# Sequence replacements in a minibinder against a STAS/SEC14 domain-containing protein

The target is a STAS/SEC14 domain-containing protein from Myxococcota.

Target sequence: MPRSGVVEIDRPMPGVVTTRMTGHARAEHVEPIKRAVNQEIAAGRRPHVFHDWSDMTGYDSEARVAMADWYAKVRDHVASVNVLAKNRLVAMGVQVVALAVRADIHIFGDRAAFDAAYRRARSAAERQR

Starting binder sequence: MTRLERIKKIYIELLELKSDINNFDDDDDDDDDEEDRKDYQAQFNDVVKVFLKLVKEIKKELQ

All structures, and the effects of every sequence change, are computed predictions rather than measurements.

## Step 1: F44Q+V50I

In the binder's second helix, F44 grazes target L89, while V50 rests against target R64 and V96. Variant F44Q+V50I has far lower predicted affinity than the starting design, which remains the parent sequence until a step improves on it. No reliable complex emerges, so lost hydrophobicity at 44 and crowding at 50 are only possible explanations.

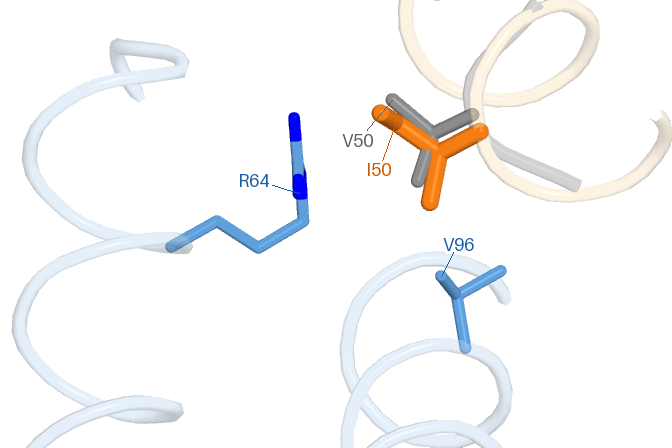
V50I beside target R64 and V96, with the old side chain gray, the new one orange and target residues blue. Throughout, dashed lines are the polar contacts of just the one model drawn; only those that persist from model to model count as bonds in the text.

## Step 2: F51M+E61A

Further along that helix, F51 contacts target L99, and E61 forms a salt bridge with target R102. Modelling F51M+E61A suggests much poorer binding. The binder cannot be placed with confidence; alanine necessarily forfeits the salt bridge, but either replacement could be responsible.

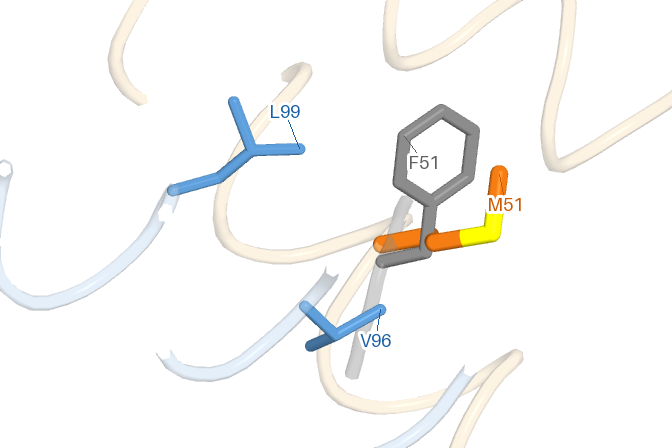
F51M with target V96 and L99.

## Step 3: R3F+E16D

In the first helix, R3 hydrogen-bonds to the target's L99 backbone and lies against the like-charged R102, while E16 pairs with target R88. In the R3F+E16D variant, predicted recognition is poorer than in the parent sequence. D16 keeps the salt bridge and binder E13 joins it. F3 still meets R102, but losing the backbone hydrogen bond may outweigh any relief from repulsion.

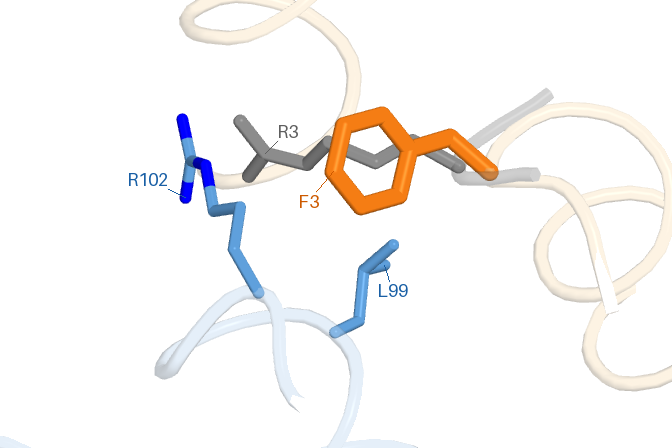
R3F with target L99 and R102.

## Step 4: E13S+F51Y+L54F

Binder E13 lies against target M92, F51 against L99, and L54 against L99 and A100. Variant E13S+F51Y+L54F has lower predicted affinity. S13 and F54 keep their partners, but Y51 has no persistent contact, and binder I10 and I58 lose M92 and L99, respectively. The larger aromatics may disturb the fit around target L99.

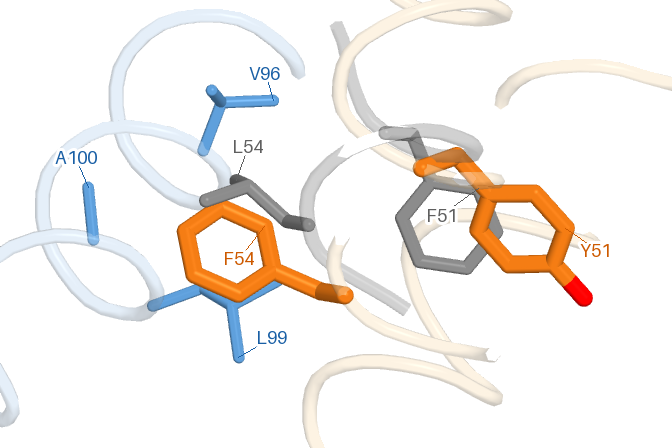
L54F and F51Y with target V96, L99 and A100.

## Step 5: D20E+D46W

Binder D20 pairs with target R88, while D46 hydrogen-bonds to target S61 and forms a salt bridge with R64. Modelling D20E+D46W suggests much poorer binding. E20 preserves its ion pair, whereas W46 leans on target R64 and V97 without either polar interaction, making it the likelier cause.

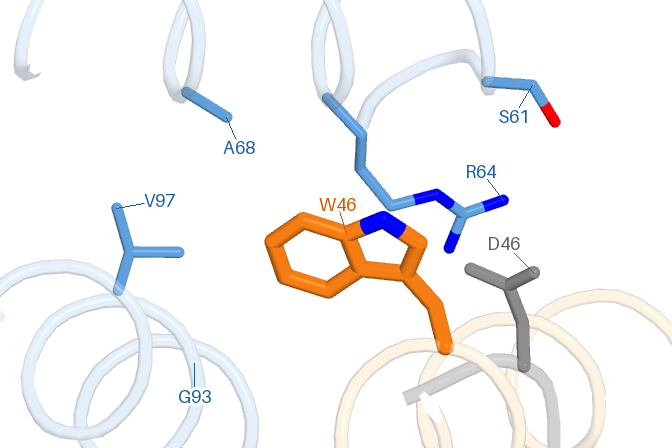
D46W with target S61, R64, A68, G93 and V97.

## Step 6: E13P+E16M

These first-helix glutamates contact target M92 and R88, respectively. In the E13P+E16M variant, predicted recognition is far poorer. P13 scarcely reaches M92, and M16 gives up the salt bridge. Proline, lacking a backbone amide hydrogen, probably also distorts the helix.

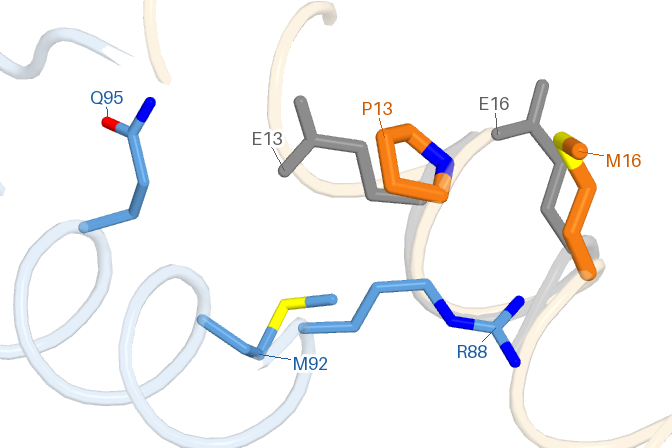
E13P and E16M with target R88, M92 and Q95.

## Step 7: R3Q+R6A

Binder R3 bonds to the target's L99 backbone, while R6 hydrogen-bonds to target Q95 and covers A98 and L99. Variant R3Q+R6A has lower predicted affinity. Both shorter side chains only brush the target, and a new bond from binder E13 to Q95 apparently fails to make up for the arginines' reach.

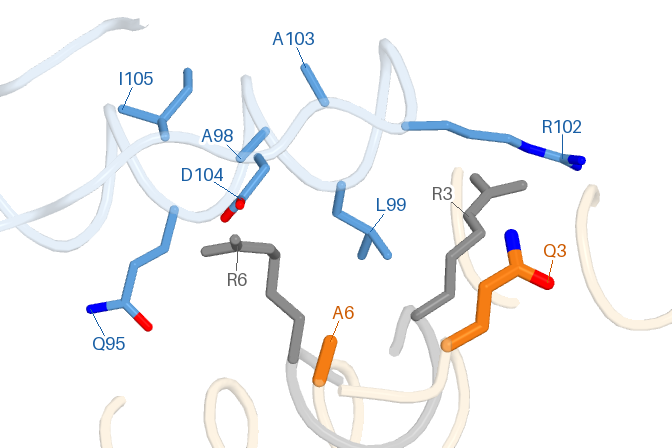
R6A and R3Q with target residues including Q95, A98, L99 and R102.

## Step 8: R6K+I10F+V50A

Binder R6 bonds to target Q95, I10 contacts M92, Q95 and L99, and V50 meets R64 and V96. Modelling R6K+I10F+V50A suggests essentially unchanged binding, and the variant is not retained. F10 additionally reaches V96, but K6 loses its hydrogen bond, A50 loses R64, and binder F51 and I58 leave L99. Gains and losses may cancel.

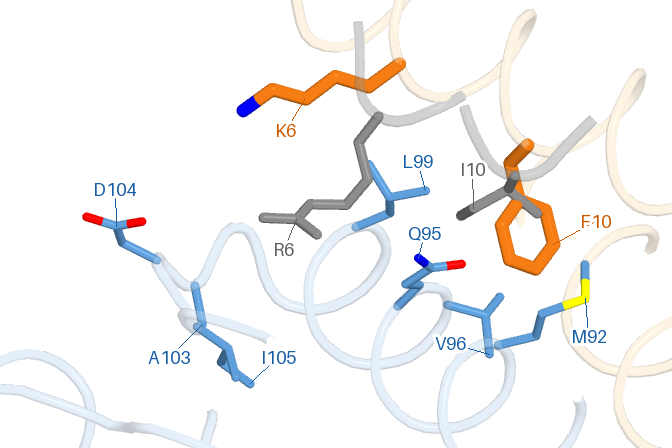
I10F and R6K with target residues including M92, Q95, V96 and L99.

## Step 9: D39Y+V47I

In the second helix, D39 only skims target P2, while V47 sits against target M92 and V96. In the D39Y+V47I variant, predicted recognition is improved, and it becomes the parent sequence. Y39 lies against target P2 and H24 and hydrogen-bonds to H24, plausibly extending the interface onto these loops. I47 keeps its partners and may fill the space more fully.

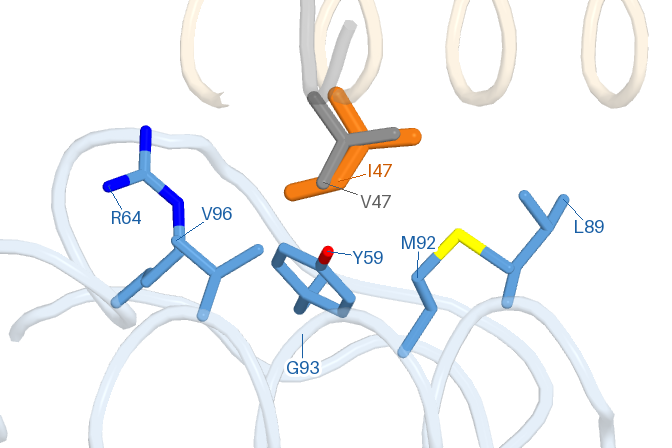
V47I with target Y59, R64, L89, M92, G93 and V96.

## Step 10: R6E+K9D+E61K

Binder R6 and K9 both contact target Q95, and E61 pairs with target R102. Variant R6E+K9D+E61K has lower predicted affinity than the new parent sequence. E6 retains only target L99, while D9 and K61 make no lasting contact. The lost hydrogen bond and salt bridge could both contribute.

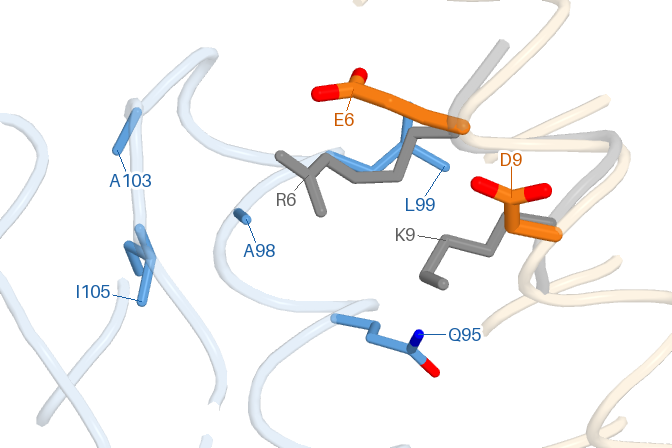
R6E and K9D with target Q95, A98, L99, A103 and I105.

## Step 11: E13A+Y39H+Y40L

Binder E13 contacts target M92, Y39 engages P2 and H24, and Y40 rests on L89. Modelling E13A+Y39H+Y40L suggests about the same binding, so the parent sequence stays. H39 keeps only P2, and the other replacements make weaker contact. Binder L17 gains M92, perhaps compensating, but the contacts do not fully explain this tolerance.

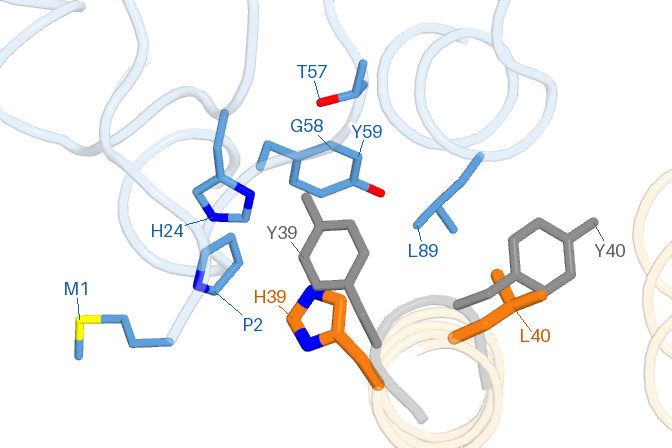
Y39H and Y40L with target residues including P2, H24 and L89.

## Step 12: E13Q+L17M+V50A

In the parent sequence, E13 touches target M92, L17 meets R88 and L89, and V50 meets R64. In the E13Q+L17M+V50A variant, predicted recognition is improved, and all three replacements are carried forward. Q13 adds a hydrogen bond to target Q95, while binder R6 switches from Q95 to the target's A103 backbone. M17 keeps its partners and A50 draws back from R64. The rearranged hydrogen bonds may help, though no replacement is isolated.

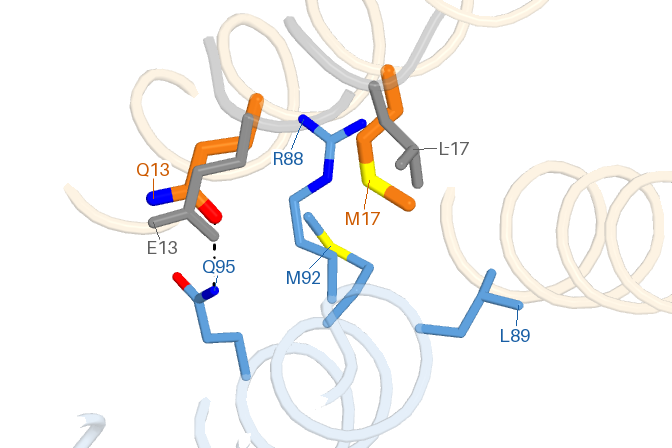
L17M and E13Q with target R88, L89, M92 and Q95.

## Step 13: Y40K+F44H

Both binder aromatics lie against target L89. Variant Y40K+F44H has far lower predicted affinity. The new side chains hardly reach L89, and the binder shifts, bringing its Q13 and L14 onto target L99. Hydrophobic cover around L89 probably helps hold the helices in position.

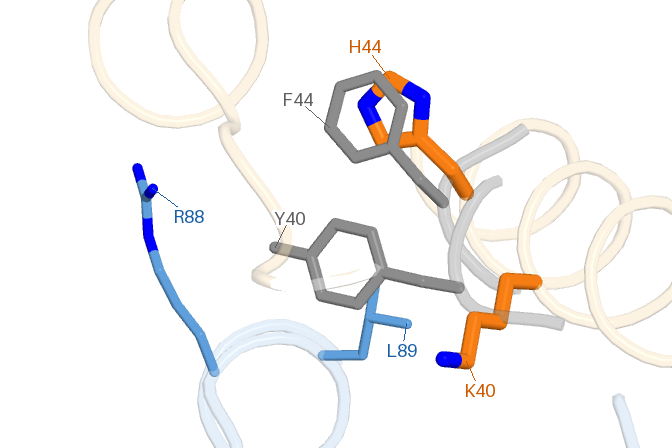
Y40K and F44H with target R88 and L89.

## Step 14: I10F+Q43I

Binder I10 contacts target M92, Q95 and L99, while Q43 touches L89 and hydrogen-bonds to the target's Y59 backbone. Modelling I10F+Q43I suggests better binding, giving a new parent sequence. F10 adds target V96, I43 fits against G58, Y59 and L89, and binder D46 now bonds to Y59. Broader nonpolar contact is a plausible cause, although I10F brought no net gain with different partners in step 8.

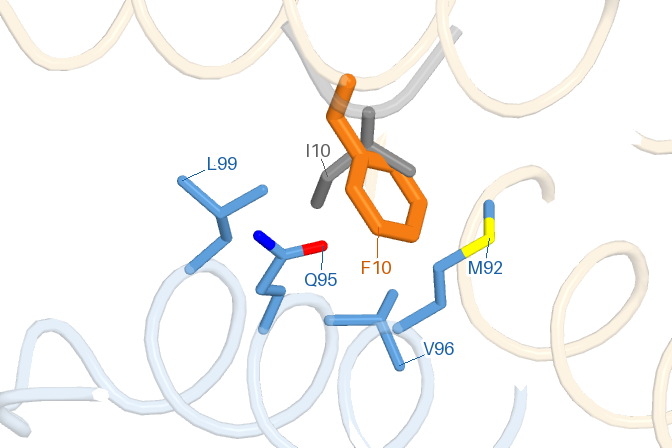
I10F with target M92, Q95, V96 and L99.

## Step 15: D46F+A50P+E61M

Binder D46 bonds to target Y59, S61 and R64, A50 lies against R64 and V96, and E61 pairs with R102. In the D46F+A50P+E61M variant, predicted recognition is far poorer. The prediction yields no dependable arrangement, consistent with removing both carboxylates while putting proline inside a helix.

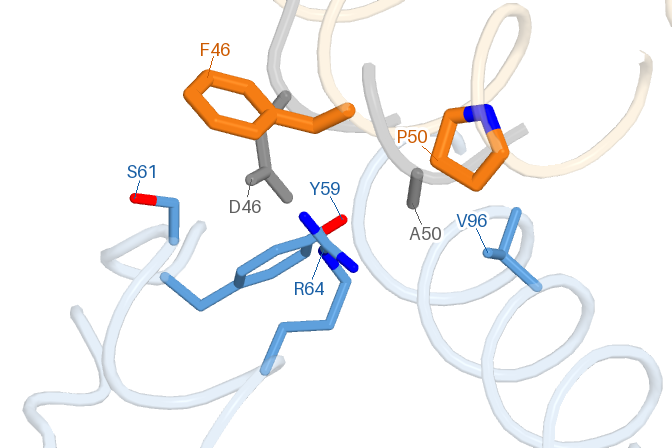
D46F and A50P with target Y59, S61, R64 and V96.

## Step 16: L14Q+Y40E

Binder L14 contacts target M92, and Y40 contacts target L89. Variant L14Q+Y40E has far lower predicted affinity. Q14 nearly loses M92, while E40 still meets L89. Polar groups probably suit this greasy surface poorly, which would fit the tolerance of leucine at 40 in step 11.

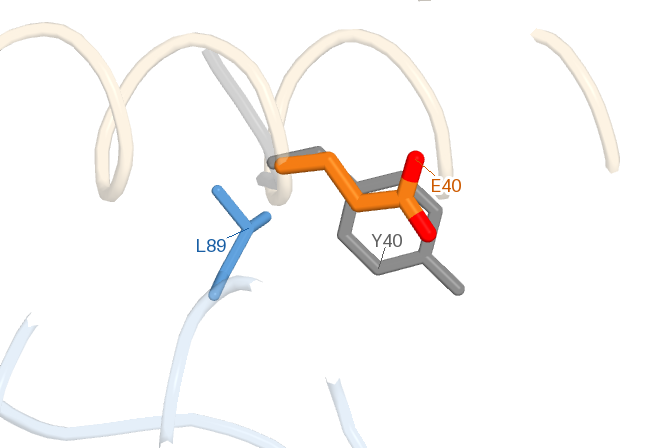
Y40E with target L89.

## Step 17: I7F+Y39N+F51L

Binder I7 touches target L99, Y39 spans P2, H24 and G58, and F51 brushes V96. Modelling I7F+Y39N+F51L suggests much poorer binding. F7 makes little contact, L51 remains marginal, and N39 only bonds to the target's T57 backbone. Binder F44 and I47 also lose target L89, suggesting a loosening beyond the replaced positions.

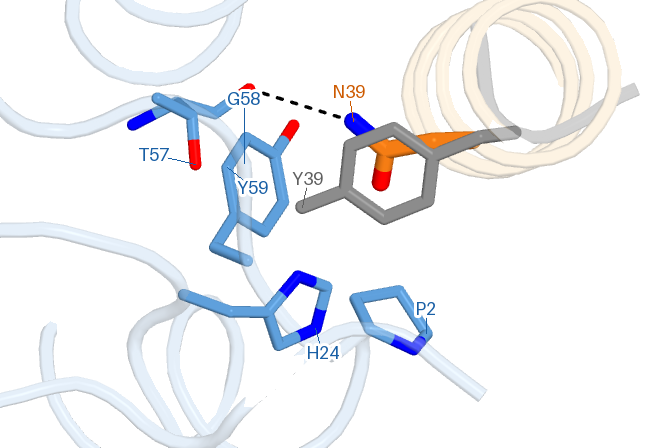
Y39N with target P2, H24, T57, G58 and Y59.

## Step 18: S19Q+K56D+K59I

None of these binder residues is in sustained contact with the target. In the S19Q+K56D+K59I variant, predicted recognition roughly equals that of the parent sequence, which is kept. The new side chains also stay clear of the interface, which likely explains the tolerance.

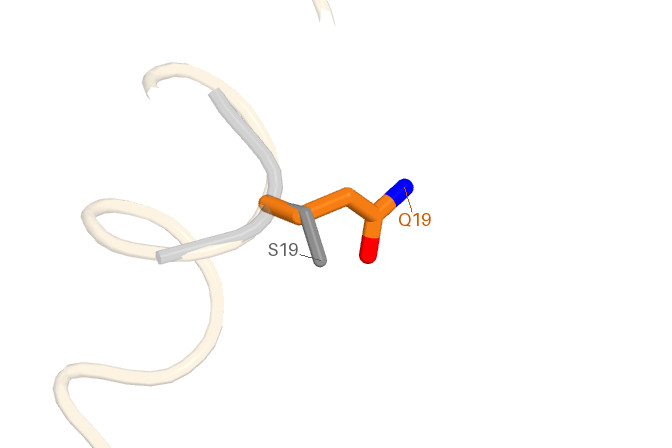
S19Q, with no target residue close enough to be drawn.

## Step 19: I7M+Y39R

Binder I7 rests on target L99, while Y39 contacts P2 and hydrogen-bonds to H24 and the G58 backbone of the target. Variant I7M+Y39R has lower predicted affinity. M7 keeps L99, but R39 retains only a contact with H24, without hydrogen bonds. A ring may fit these loops better, given that histidine is tolerated in step 11.

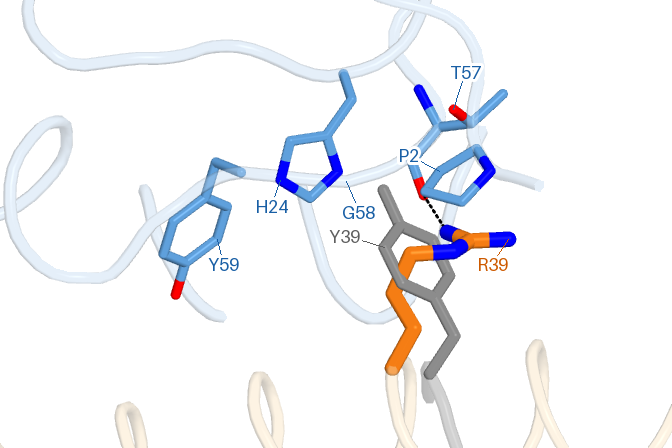
Y39R with target P2, H24, T57, G58 and Y59.

## The resulting design and the target's preferences

The best design is that of step 14, carrying I10F+E13Q+L17M+D39Y+Q43I+V47I+V50A. Its interface is modelled with confidence, and its predicted binding is far better than that of the starting design.

Final binder sequence: MTRLERIKKFYIQLLEMKSDINNFDDDDDDDDDEEDRKYYQAIFNDIVKAFLKLVKEIKKELQ

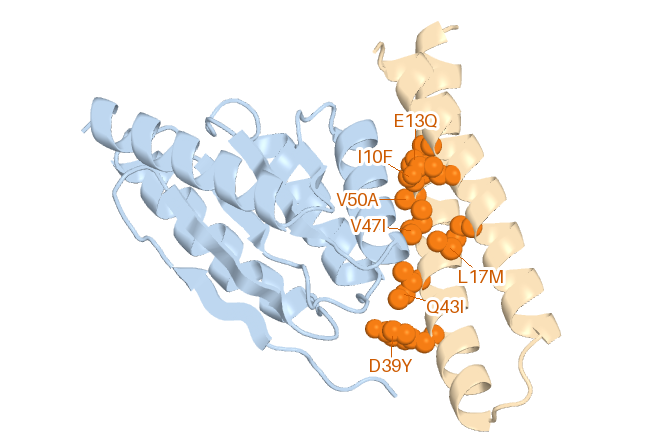
The whole final complex, with the target pale blue, the binder pale orange and side chains that differ from the start as orange spheres.

The predictions favor hydrophobic cover of the target helix bearing L89, M92, V96 and L99, supplied by binder I7, F10, L14, M17, Y40, I43, F44, I47 and L54. Small alanine suffices at binder position 50, and tyrosine at 39 reaches the target's P2, H24 and G58 loops.

Around this patch, they favor binder carboxylates at 20, 46 and 61, facing target R88, R64 and R102, respectively, and arginine at 3 for the target's L99 backbone. They disfavor helical prolines, aromatics at 46, polar replacements at 14, 40 and 44, and shortening or reversing the charge of binder R6. Because every step combines replacements, these preferences remain inferences about individual positions.